# A nanobody against a helix-turn-helix domain

The binder covers a mostly helical surface of a DNA-binding helix-turn-helix (HTH) domain-containing protein from Sorangium cellulosum. One helix offers methionines and leucines among charged side chains, and neighboring segments add both hydrophobic and polar residues. All structures and binding effects here come from computation, not experiment.

Target sequence: MAAESDGAACAAPPAEAPTPQPGADAMARLRQEMKALERQRVVEALEQSAGNQTRAAKLLGISLRTLINRIDEYGIPRPRKRMS

Starting nanobody: QVQLQESGGGLVQAGGSLRLSCAASGGTFNLRAMAWFRQAPGKAREFAAGILVVFGTTDYEDSVKGRFTISRDNAKNTMYLQMNSLKPEDTAVYYCAAIERRYDPSGGRPYLYDYWGKGTQVTVSS

Computed backbone of the complex, before any changes:
């Protein structure tokens, strides 16, 4: 399928059983669209929250842990990097 | 593991309405998206409507916008497709589909797994 990776945090699925799956191309497109829509929603929430992850998670109606997992999964850049 | 069961299909006159249901069972804690696809005779299975489970965002094929409404009852793990103003070209087998985020039992990275229902026939007579 024309699936680009799900982001750095999400591995390809294990090899599936050799069962015919009608609609596999259509499902692959749904997977790609889902990832694009989710990524865009997360980016928008982070922008609206000025990079504050706790506030962004609240805007999205999800837990902070879920938000962090999505950020990692989609490789979304974080606004600040601290060097100590 | 996840099982999807469609219901609500049948025969309806053009201009009529039907409501399809898709019940998900069997370990559905990590569903990311659900969708309805349809397949007319001799044609490829194509997307009709979808919903992101966590964010609630919906999307529709252009030919059904304004006539079909997808929704989901999270407590029942059931997705619905309200189909109004039905046309003969809406005749198809309608399939429920779902995407789950799963973890490898060996501790590998999570991955996405796809599920299909068995389909329910919708026939719209002129």
């Amino acid at each position: 399928m024309a699936a680009e990776s799900d982001g750095a945090a999400c591995a390809a699925p294990p090899a599936e059983a050799p069962t015919p799956q009608p609609g596999a191309d259509a499902m692959a497109r749904l997977r790609q669209e889902m990832k694009a829509l989710e990524r865009q929603r997360v980016v928008e929430a982070l922008e609206q929250s000025a990079g504050n992850q706790t506030r962004a998670a609240k805007l999205l109606g999800i837990s902070l842990r879920t938000l962090i997992n999505r950020i990692d999964e989609y490789g979304i850049p974080r606004p600040r990097k601290r060097m100590s | 593991q996840v099982q999807l069961q469609e219901s609500g299909g049948g025969l309806v006159q053009a201009g009529g309405s039907l409501r399809l249901s898709c019940a998900a069972s069997g370990g559905t804690f990590n569903l990311r998206a659900m969708a309805w696809f349809r397949q007319a005779p001799g044609k490829a299975r194509e997307f009709a409507a979808g919903i992101l489970v966590v964010f609630g965002t919906t999307d529709y094929e252009d030919s059904v916008k304004g006539r079909f409404t997808i929704s989901r009852d999270n407590a029942k793990n059931t997705m619905y497709l309200q189909m109004n103003s039905l046309k003969p070209e809406d005749t198809a087998v309608y399939y429920c589909a779902a995407i789950e985020r799963r973890y490898d039992p060996s501790g590998g990275r999570p991955y996405l797994y796809d599920y299909w229902g068995k389909g329910t026939q919708v026939t719209v007579s002129s």

Residues are numbered sequentially along each chain, without an antibody numbering scheme. Each mutant is made from, and compared with, the best design so far, called the template. Changes always refer to the binder, whose variable loops are CDR1, CDR2 and CDR3.

## 1. p.Asp114Gly

The predicted effect of p.Asp114Gly on binding is unfavorable. In the template, Asp114 of CDR3 rests against the target's Met27 and forms a salt bridge with its Arg31. Glycine has no side chain to do either, but the mutant yields no reliable pose, so the cause is uncertain. The change is dropped.

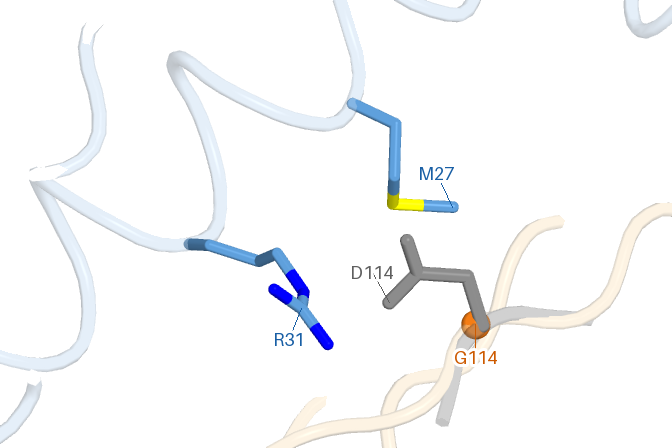
Position 114 in p.Asp114Gly, overlaid on the template's pose near target Met27 and Arg31, with the old side chain gray, the new one orange and target residues blue. Here and below, any dashes link polar atoms that lie close in one sampled model; some don't hold up in repeat predictions, and the text doesn't count them.

## 2. p.Ala98Met

Compared with the template, p.Ala98Met is predicted to reduce affinity. Ala98, in CDR3, only grazes the target's Met27. Methionine may be too bulky here, although the mutant cannot be placed confidently enough to tell. Alanine stays.

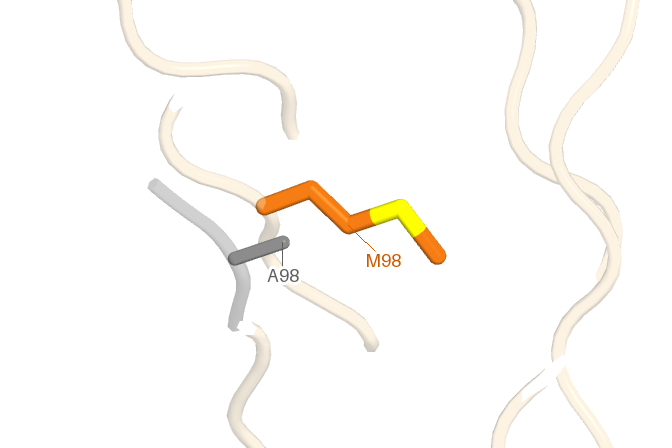
A close-up of p.Ala98Met, with no target residue near enough to draw.

## 3. p.Arg32Gln + p.Arg101Ser

It seems that p.Arg32Gln + p.Arg101Ser is unfavorable to predicted binding. Arg32 of CDR1 forms salt bridges with the target's Glu38 and Glu73 and a hydrogen bond with its Tyr74, while Arg101 of CDR3 also pairs with Glu73. Removing both positive charges plausibly leaves these acids without partners. No dependable pose emerges, neither change can be blamed alone, and both are discarded.

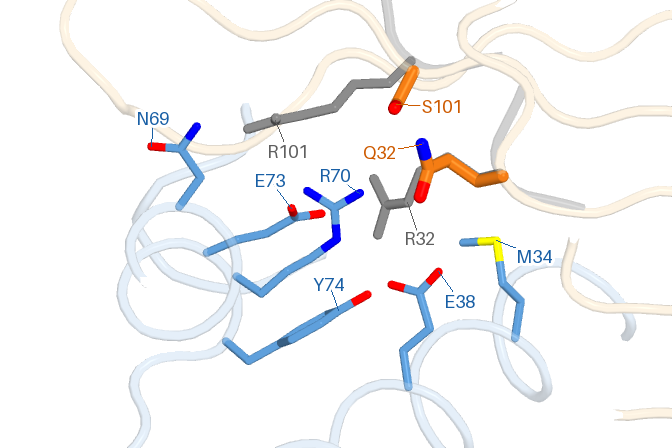
The p.Arg32Gln + p.Arg101Ser mutant overlaid on the template's pose, with target Met34, Glu38, Asn69, Arg70, Glu73 and Tyr74.

## 4. p.Asp59Lys

Given p.Asp59Lys, the model expects improved binding. Asp59 of CDR2 sits close to the target's Glu33, one negative charge beside another. Lysine reverses the charge and lies against that glutamate, so relief of repulsion is a likely explanation. This mutant becomes the template.

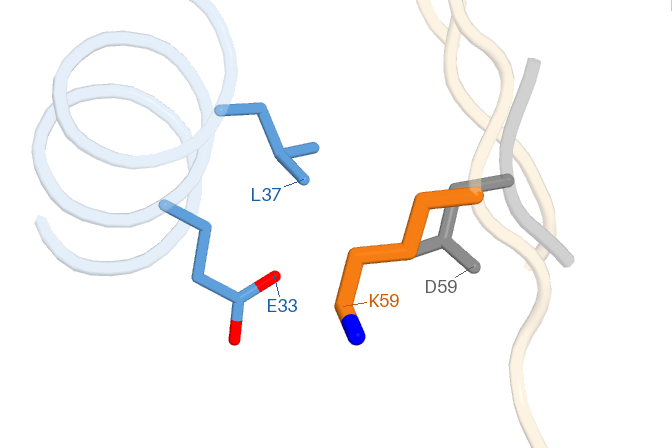
The p.Asp59Lys change beside target Glu33 and Leu37.

## 5. p.Val54Asp

In the p.Val54Asp mutant, predicted recognition of the target is better than in the template. Val54 of CDR2 makes only glancing contact with the target's Ile62 and Arg70, whereas aspartate forms a salt bridge with Arg70. That pairing apparently outweighs the loss of packing between the binder's Lys59 and the target's Glu33. Asp54 is carried forward.

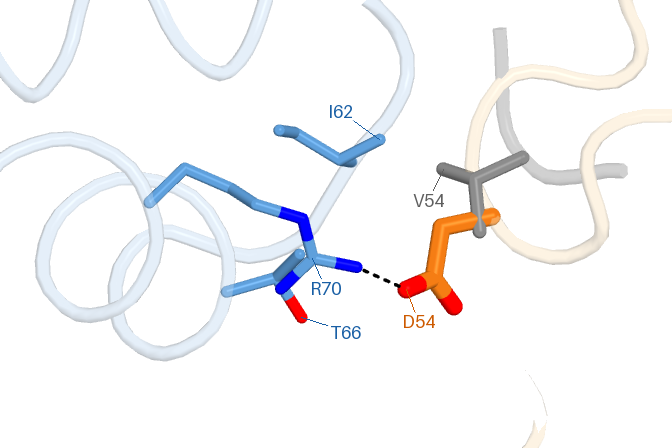
The p.Val54Asp change with target Ile62, Thr66 and Arg70.

## 6. p.Arg32Pro + p.Asp54Glu

In silico, the affinity of p.Arg32Pro + p.Asp54Glu declines relative to the template. Pro32 touches the target's Met34 but gives up arginine's polar bonds. The longer Glu54 still pairs with the target's Arg70, yet also approaches the like charge of its Glu38. The binder's Arg101 gains a salt bridge to Glu38, while its Phe47 and Ile99 lose some packing. Repulsion or proline's backbone constraint could each contribute, and neither change is kept.

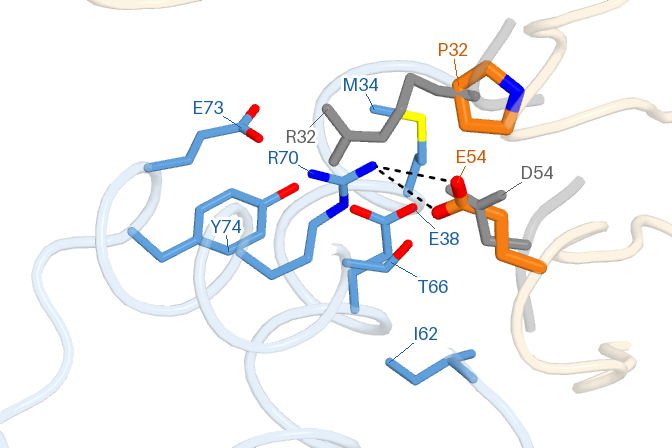
The p.Arg32Pro + p.Asp54Glu changes among target Met34, Glu38, Ile62, Thr66, Arg70, Glu73 and Tyr74.

## 7. p.Phe55Ser + p.Asp114Gln

The computed effect of p.Phe55Ser + p.Asp114Gln on binding is strongly unfavorable. Phe55 of CDR2 nestles among the target's Val42, Leu60, Ile62, Glu38 and Arg41, while serine merely brushes Arg41. Gln114 trades the salt bridge to the target's Arg31 for packing on Met27 and Leu30 and a hydrogen bond to the Met27 backbone. The pose shifts, and the binder's Arg32 loses its bonds to the target's Glu73 and Tyr74. Uncovering the hydrophobic patch is a plausible cause, though not an isolated one. The template stands.

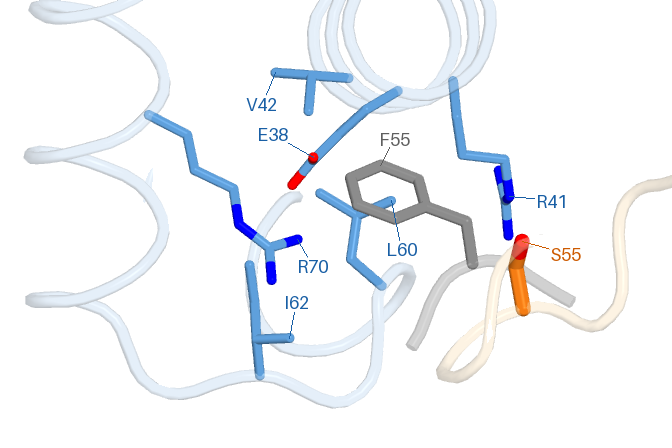
The p.Phe55Ser change with target Glu38, Arg41, Val42, Leu60, Ile62 and Arg70.

## 8. p.Arg102Glu

Relative to the template, p.Arg102Glu is predicted to reduce affinity sharply. Neither side chain at this CDR3 position makes lasting contact with the target, and the only visible loss is the binder's Ile99 leaving the target's Met27. The contacts do not explain so large an effect. Arg102 is retained.

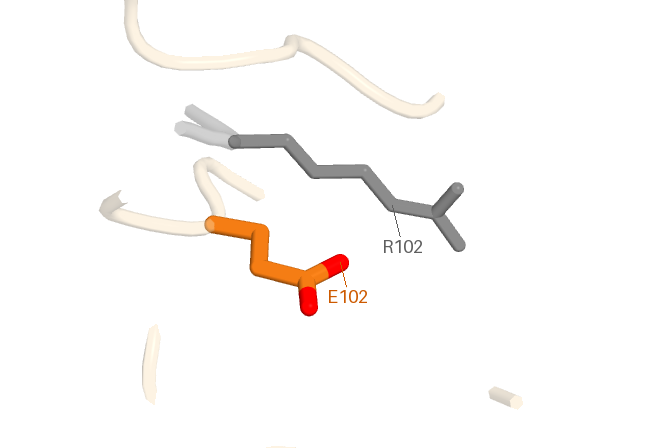
A close-up of p.Arg102Glu, with no target residue within drawing range.

## 9. p.Arg101His + p.Leu112Asp

It seems that p.Arg101His + p.Leu112Asp is of little consequence for modelled binding. His101 loses the salt bridge to the target's Glu73. Asp112, also in CDR3, keeps leucine's packing on the target's Arg31 and adds salt bridges to Arg31 and Lys35. Meanwhile, the binder's Arg32 releases the target's Glu38 and Tyr74. Gains and losses may cancel, and the template is unchanged.

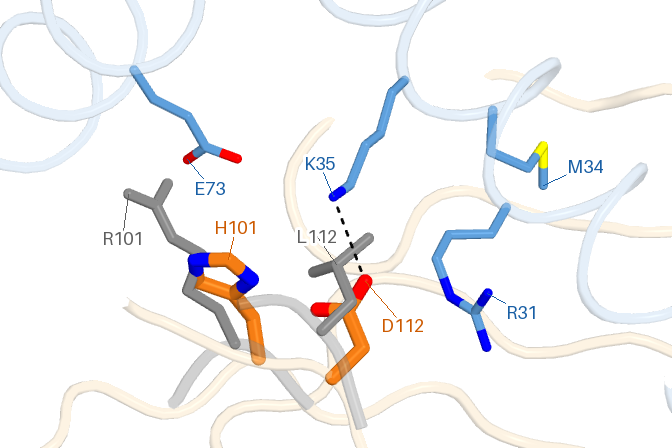
The p.Arg101His + p.Leu112Asp changes with target Arg31, Met34, Lys35 and Glu73.

## 10. p.Thr57Ile + p.Asp114Gly

Given p.Thr57Ile + p.Asp114Gly, the model expects improved binding. Thr57 of CDR2 touches the target's Leu37 and hydrogen-bonds to its Arg41. Isoleucine instead packs against Arg41, whose long stem can suit a hydrocarbon neighbor. Gly114 hardly reaches the target's Met27 and Arg31, but the binder's Leu112 and Trp116 gain packing on the target's Met34 and Ala26, respectively.

Both changes enter the template. The glycine change fared worse alone in mutant 1, which hints that Ile57 helps, but the template has since changed too. The Asp114 salt bridge is evidently dispensable in this setting.

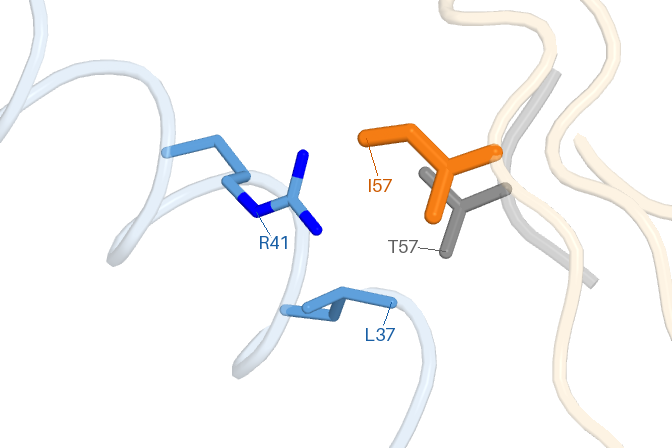
The p.Thr57Ile change beside target Leu37 and Arg41.

## 11. p.Arg32Glu

In the p.Arg32Glu mutant, predicted recognition is far poorer than in the template. Glutamate forms a salt bridge with the target's Arg70, but abandons the bonds to its Glu38, Glu73 and Tyr74 and sets a negative charge beside Glu38. The binder's Asp54, Phe55 and Ile99 also lose some packing. This pocket appears too acidic for a glutamate, despite the new pairing. The change is rejected.

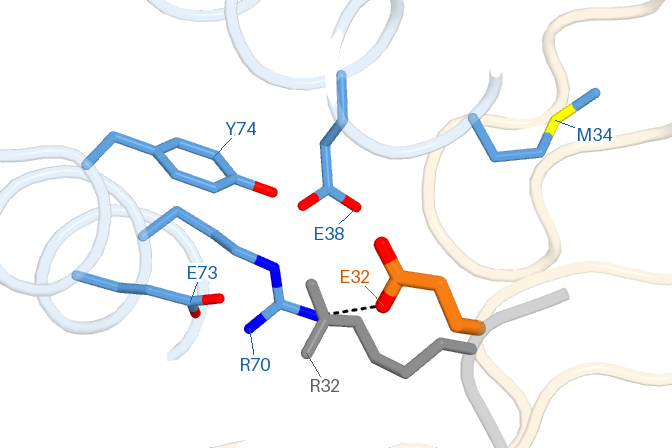
The p.Arg32Glu change among target Met34, Glu38, Arg70, Glu73 and Tyr74.

## 12. p.Leu52Arg + p.Ile99Val

In silico, the affinity of p.Leu52Arg + p.Ile99Val falls far below the template's. Leu52 of CDR2 covers the target's Met34 and Leu37, and Ile99 of CDR3 covers its Leu30, Arg31 and Met34. Adding a charge and shortening a side chain could both spoil this largely hydrophobic contact. No trustworthy pose is available to check, and neither change is adopted.

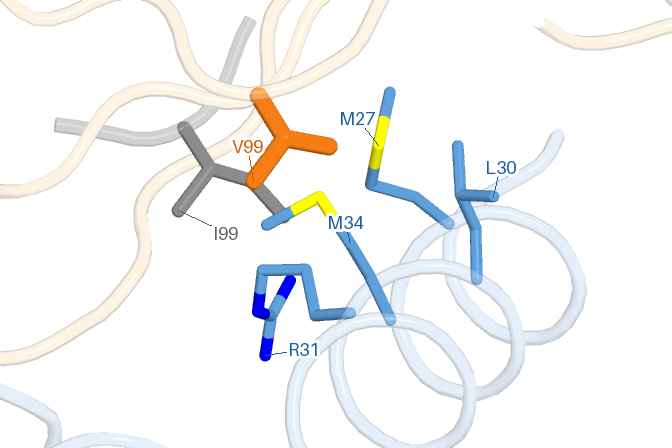
The p.Ile99Val change with target Met27, Leu30, Arg31 and Met34.

## 13. p.Tyr115Gly

The predicted effect of p.Tyr115Gly on binding is essentially nil. Tyrosine and glycine alike only skim the target's Met27 from this CDR3 position, so the ring probably adds little to the interface. The template keeps Tyr115.

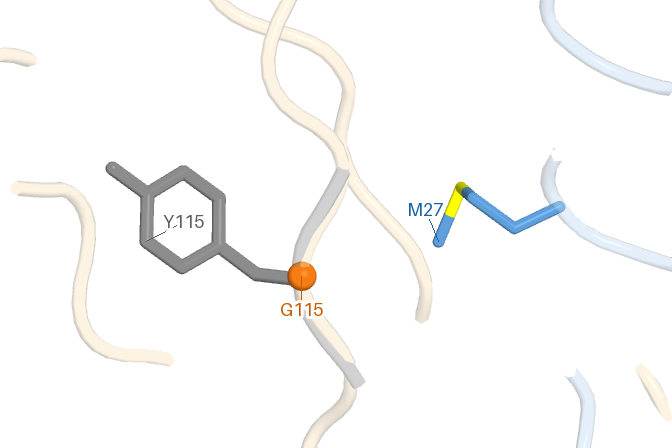
The p.Tyr115Gly change near target Met27.

## 14. p.Ile57Trp + p.Gly114Leu

Compared with the template, p.Ile57Trp + p.Gly114Leu is predicted to reduce affinity greatly. Both changes add bulk, one where Ile57 meets the target's Arg41 and the other near its Met27 and Arg31. Crowding at either site is possible, but the mutant's placement is too uncertain to say. Both are set aside.

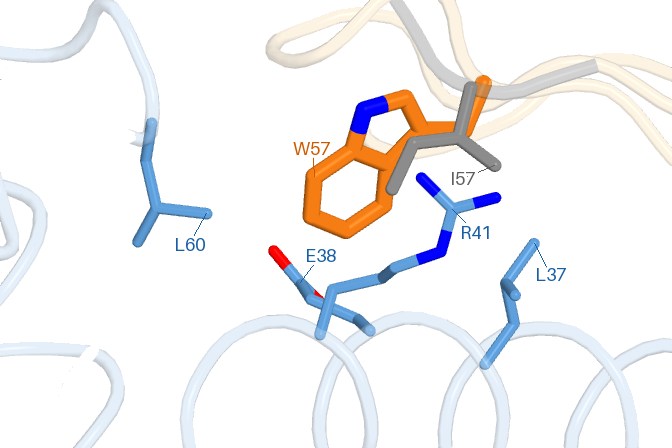
The p.Ile57Trp change with target Leu37, Glu38, Arg41 and Leu60.

## 15. p.Phe55Ile + p.Tyr115Lys

It seems that p.Phe55Ile + p.Tyr115Lys makes little difference to predicted binding. Of the broad target patch under Phe55, isoleucine retains only Leu60. Lys115, like tyrosine, scarcely meets the target's Met27. Set beside the serine of mutant 7, this suggests that hydrophobic character matters more at position 55 than the ring itself, although both mutants carry a second change. The template stays.

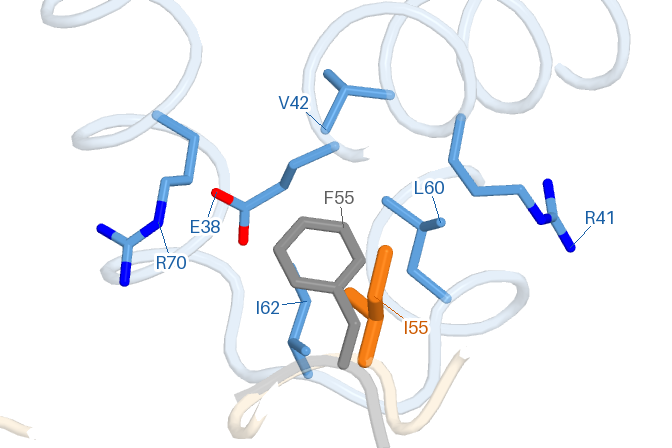
The p.Phe55Ile change with target Glu38, Arg41, Val42, Leu60, Ile62 and Arg70.

## 16. p.Arg32Ser

Given p.Arg32Ser, the model expects roughly unaltered binding. Serine gives up arginine's salt bridges and hydrogen bond, only brushing the target's Met34, Glu38 and Arg70. The binder's Arg101 picks up a salt bridge with Glu38 and may compensate. That backup is absent in mutant 3, although it appears in mutant 6 without rescuing it. Arg32 thus looks replaceable by a small neutral residue, but it remains in the template.

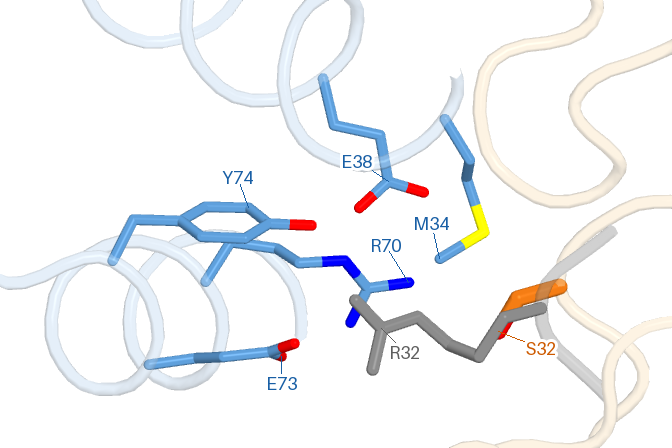
The p.Arg32Ser change among target Met34, Glu38, Arg70, Glu73 and Tyr74.

## 17. p.Ala33Phe + p.Leu112Ile

In the p.Ala33Phe + p.Leu112Ile mutant, predicted recognition is poorer than in the template. Ala33 of CDR1 touches the target's Met34, and phenylalanine extends to its Lys35 and Glu38. Position 112 moves from the target's Met34 and Lys35 to its Arg31. The pose shifts, with the binder's Ile99 exchanging the target's Met34 for Met27. The ring may wedge the partners out of register, though its effect is not isolated. Neither change is kept.

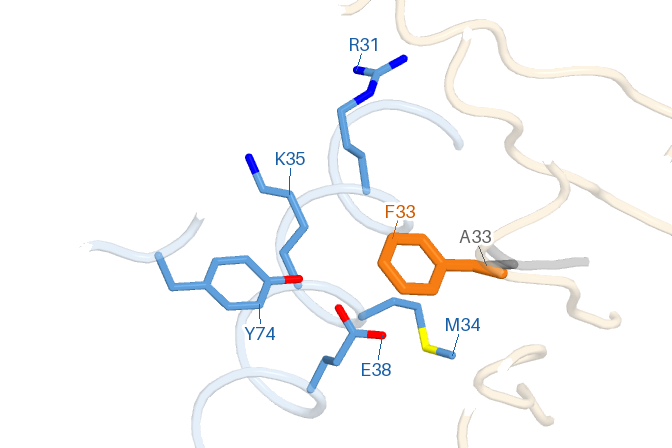
The p.Ala33Phe change with target Arg31, Met34, Lys35, Glu38 and Tyr74.

## What this target wants

The best design is mutant 10, carrying p.Val54Asp + p.Thr57Ile + p.Asp59Lys + p.Asp114Gly. It is predicted to bind far better than the starting nanobody, with a confidently modelled interface.

Final nanobody: QVQLQESGGGLVQAGGSLRLSCAASGGTFNLRAMAWFRQAPGKAREFAAGILVDFGITKYEDSVKGRFTISRDNAKNTMYLQMNSLKPEDTAVYYCAAIERRYDPSGGRPYLYGYWGKGTQVTVSS

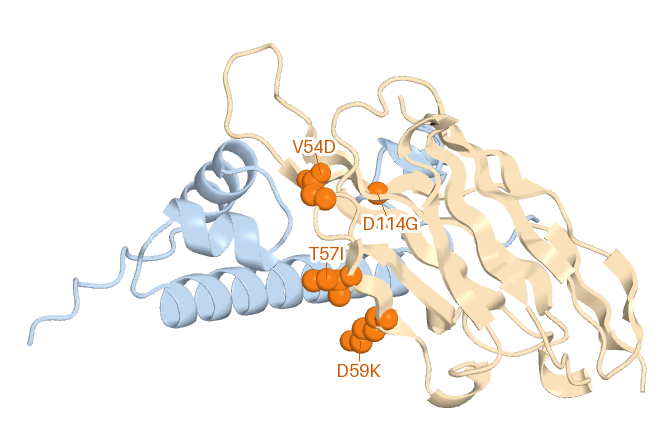
The final complex, with the target pale blue, the binder pale orange and side chains that differ from the start as orange spheres.

The predictions favor hydrophobic cover along the target's Ala26, Met27, Leu30, Met34 and Leu37, supplied by the binder's Leu52, Ile99 and framework residues Phe37, Phe47 and Trp116. They also favor phenylalanine or isoleucine at binder position 55, facing the target's Leu60, and Ile57 against its Arg41 in combination with Gly114.

Around this core, they favor complementary charges: Lys59, which forms a salt bridge with the target's Glu33 in the final model, Asp54 for its Arg70, and an arginine at binder position 32 or 101 for its Glu38 and Glu73. Binder position 115 appears permissive.

They disfavor an acid at binder position 32 or 59, methionine at 98, and glutamate at 102, even though that position makes no steady contact. Less certainly, because these changes came in pairs, they advise against serine at 55, arginine at 52, and added bulk at 33, 57 or 114.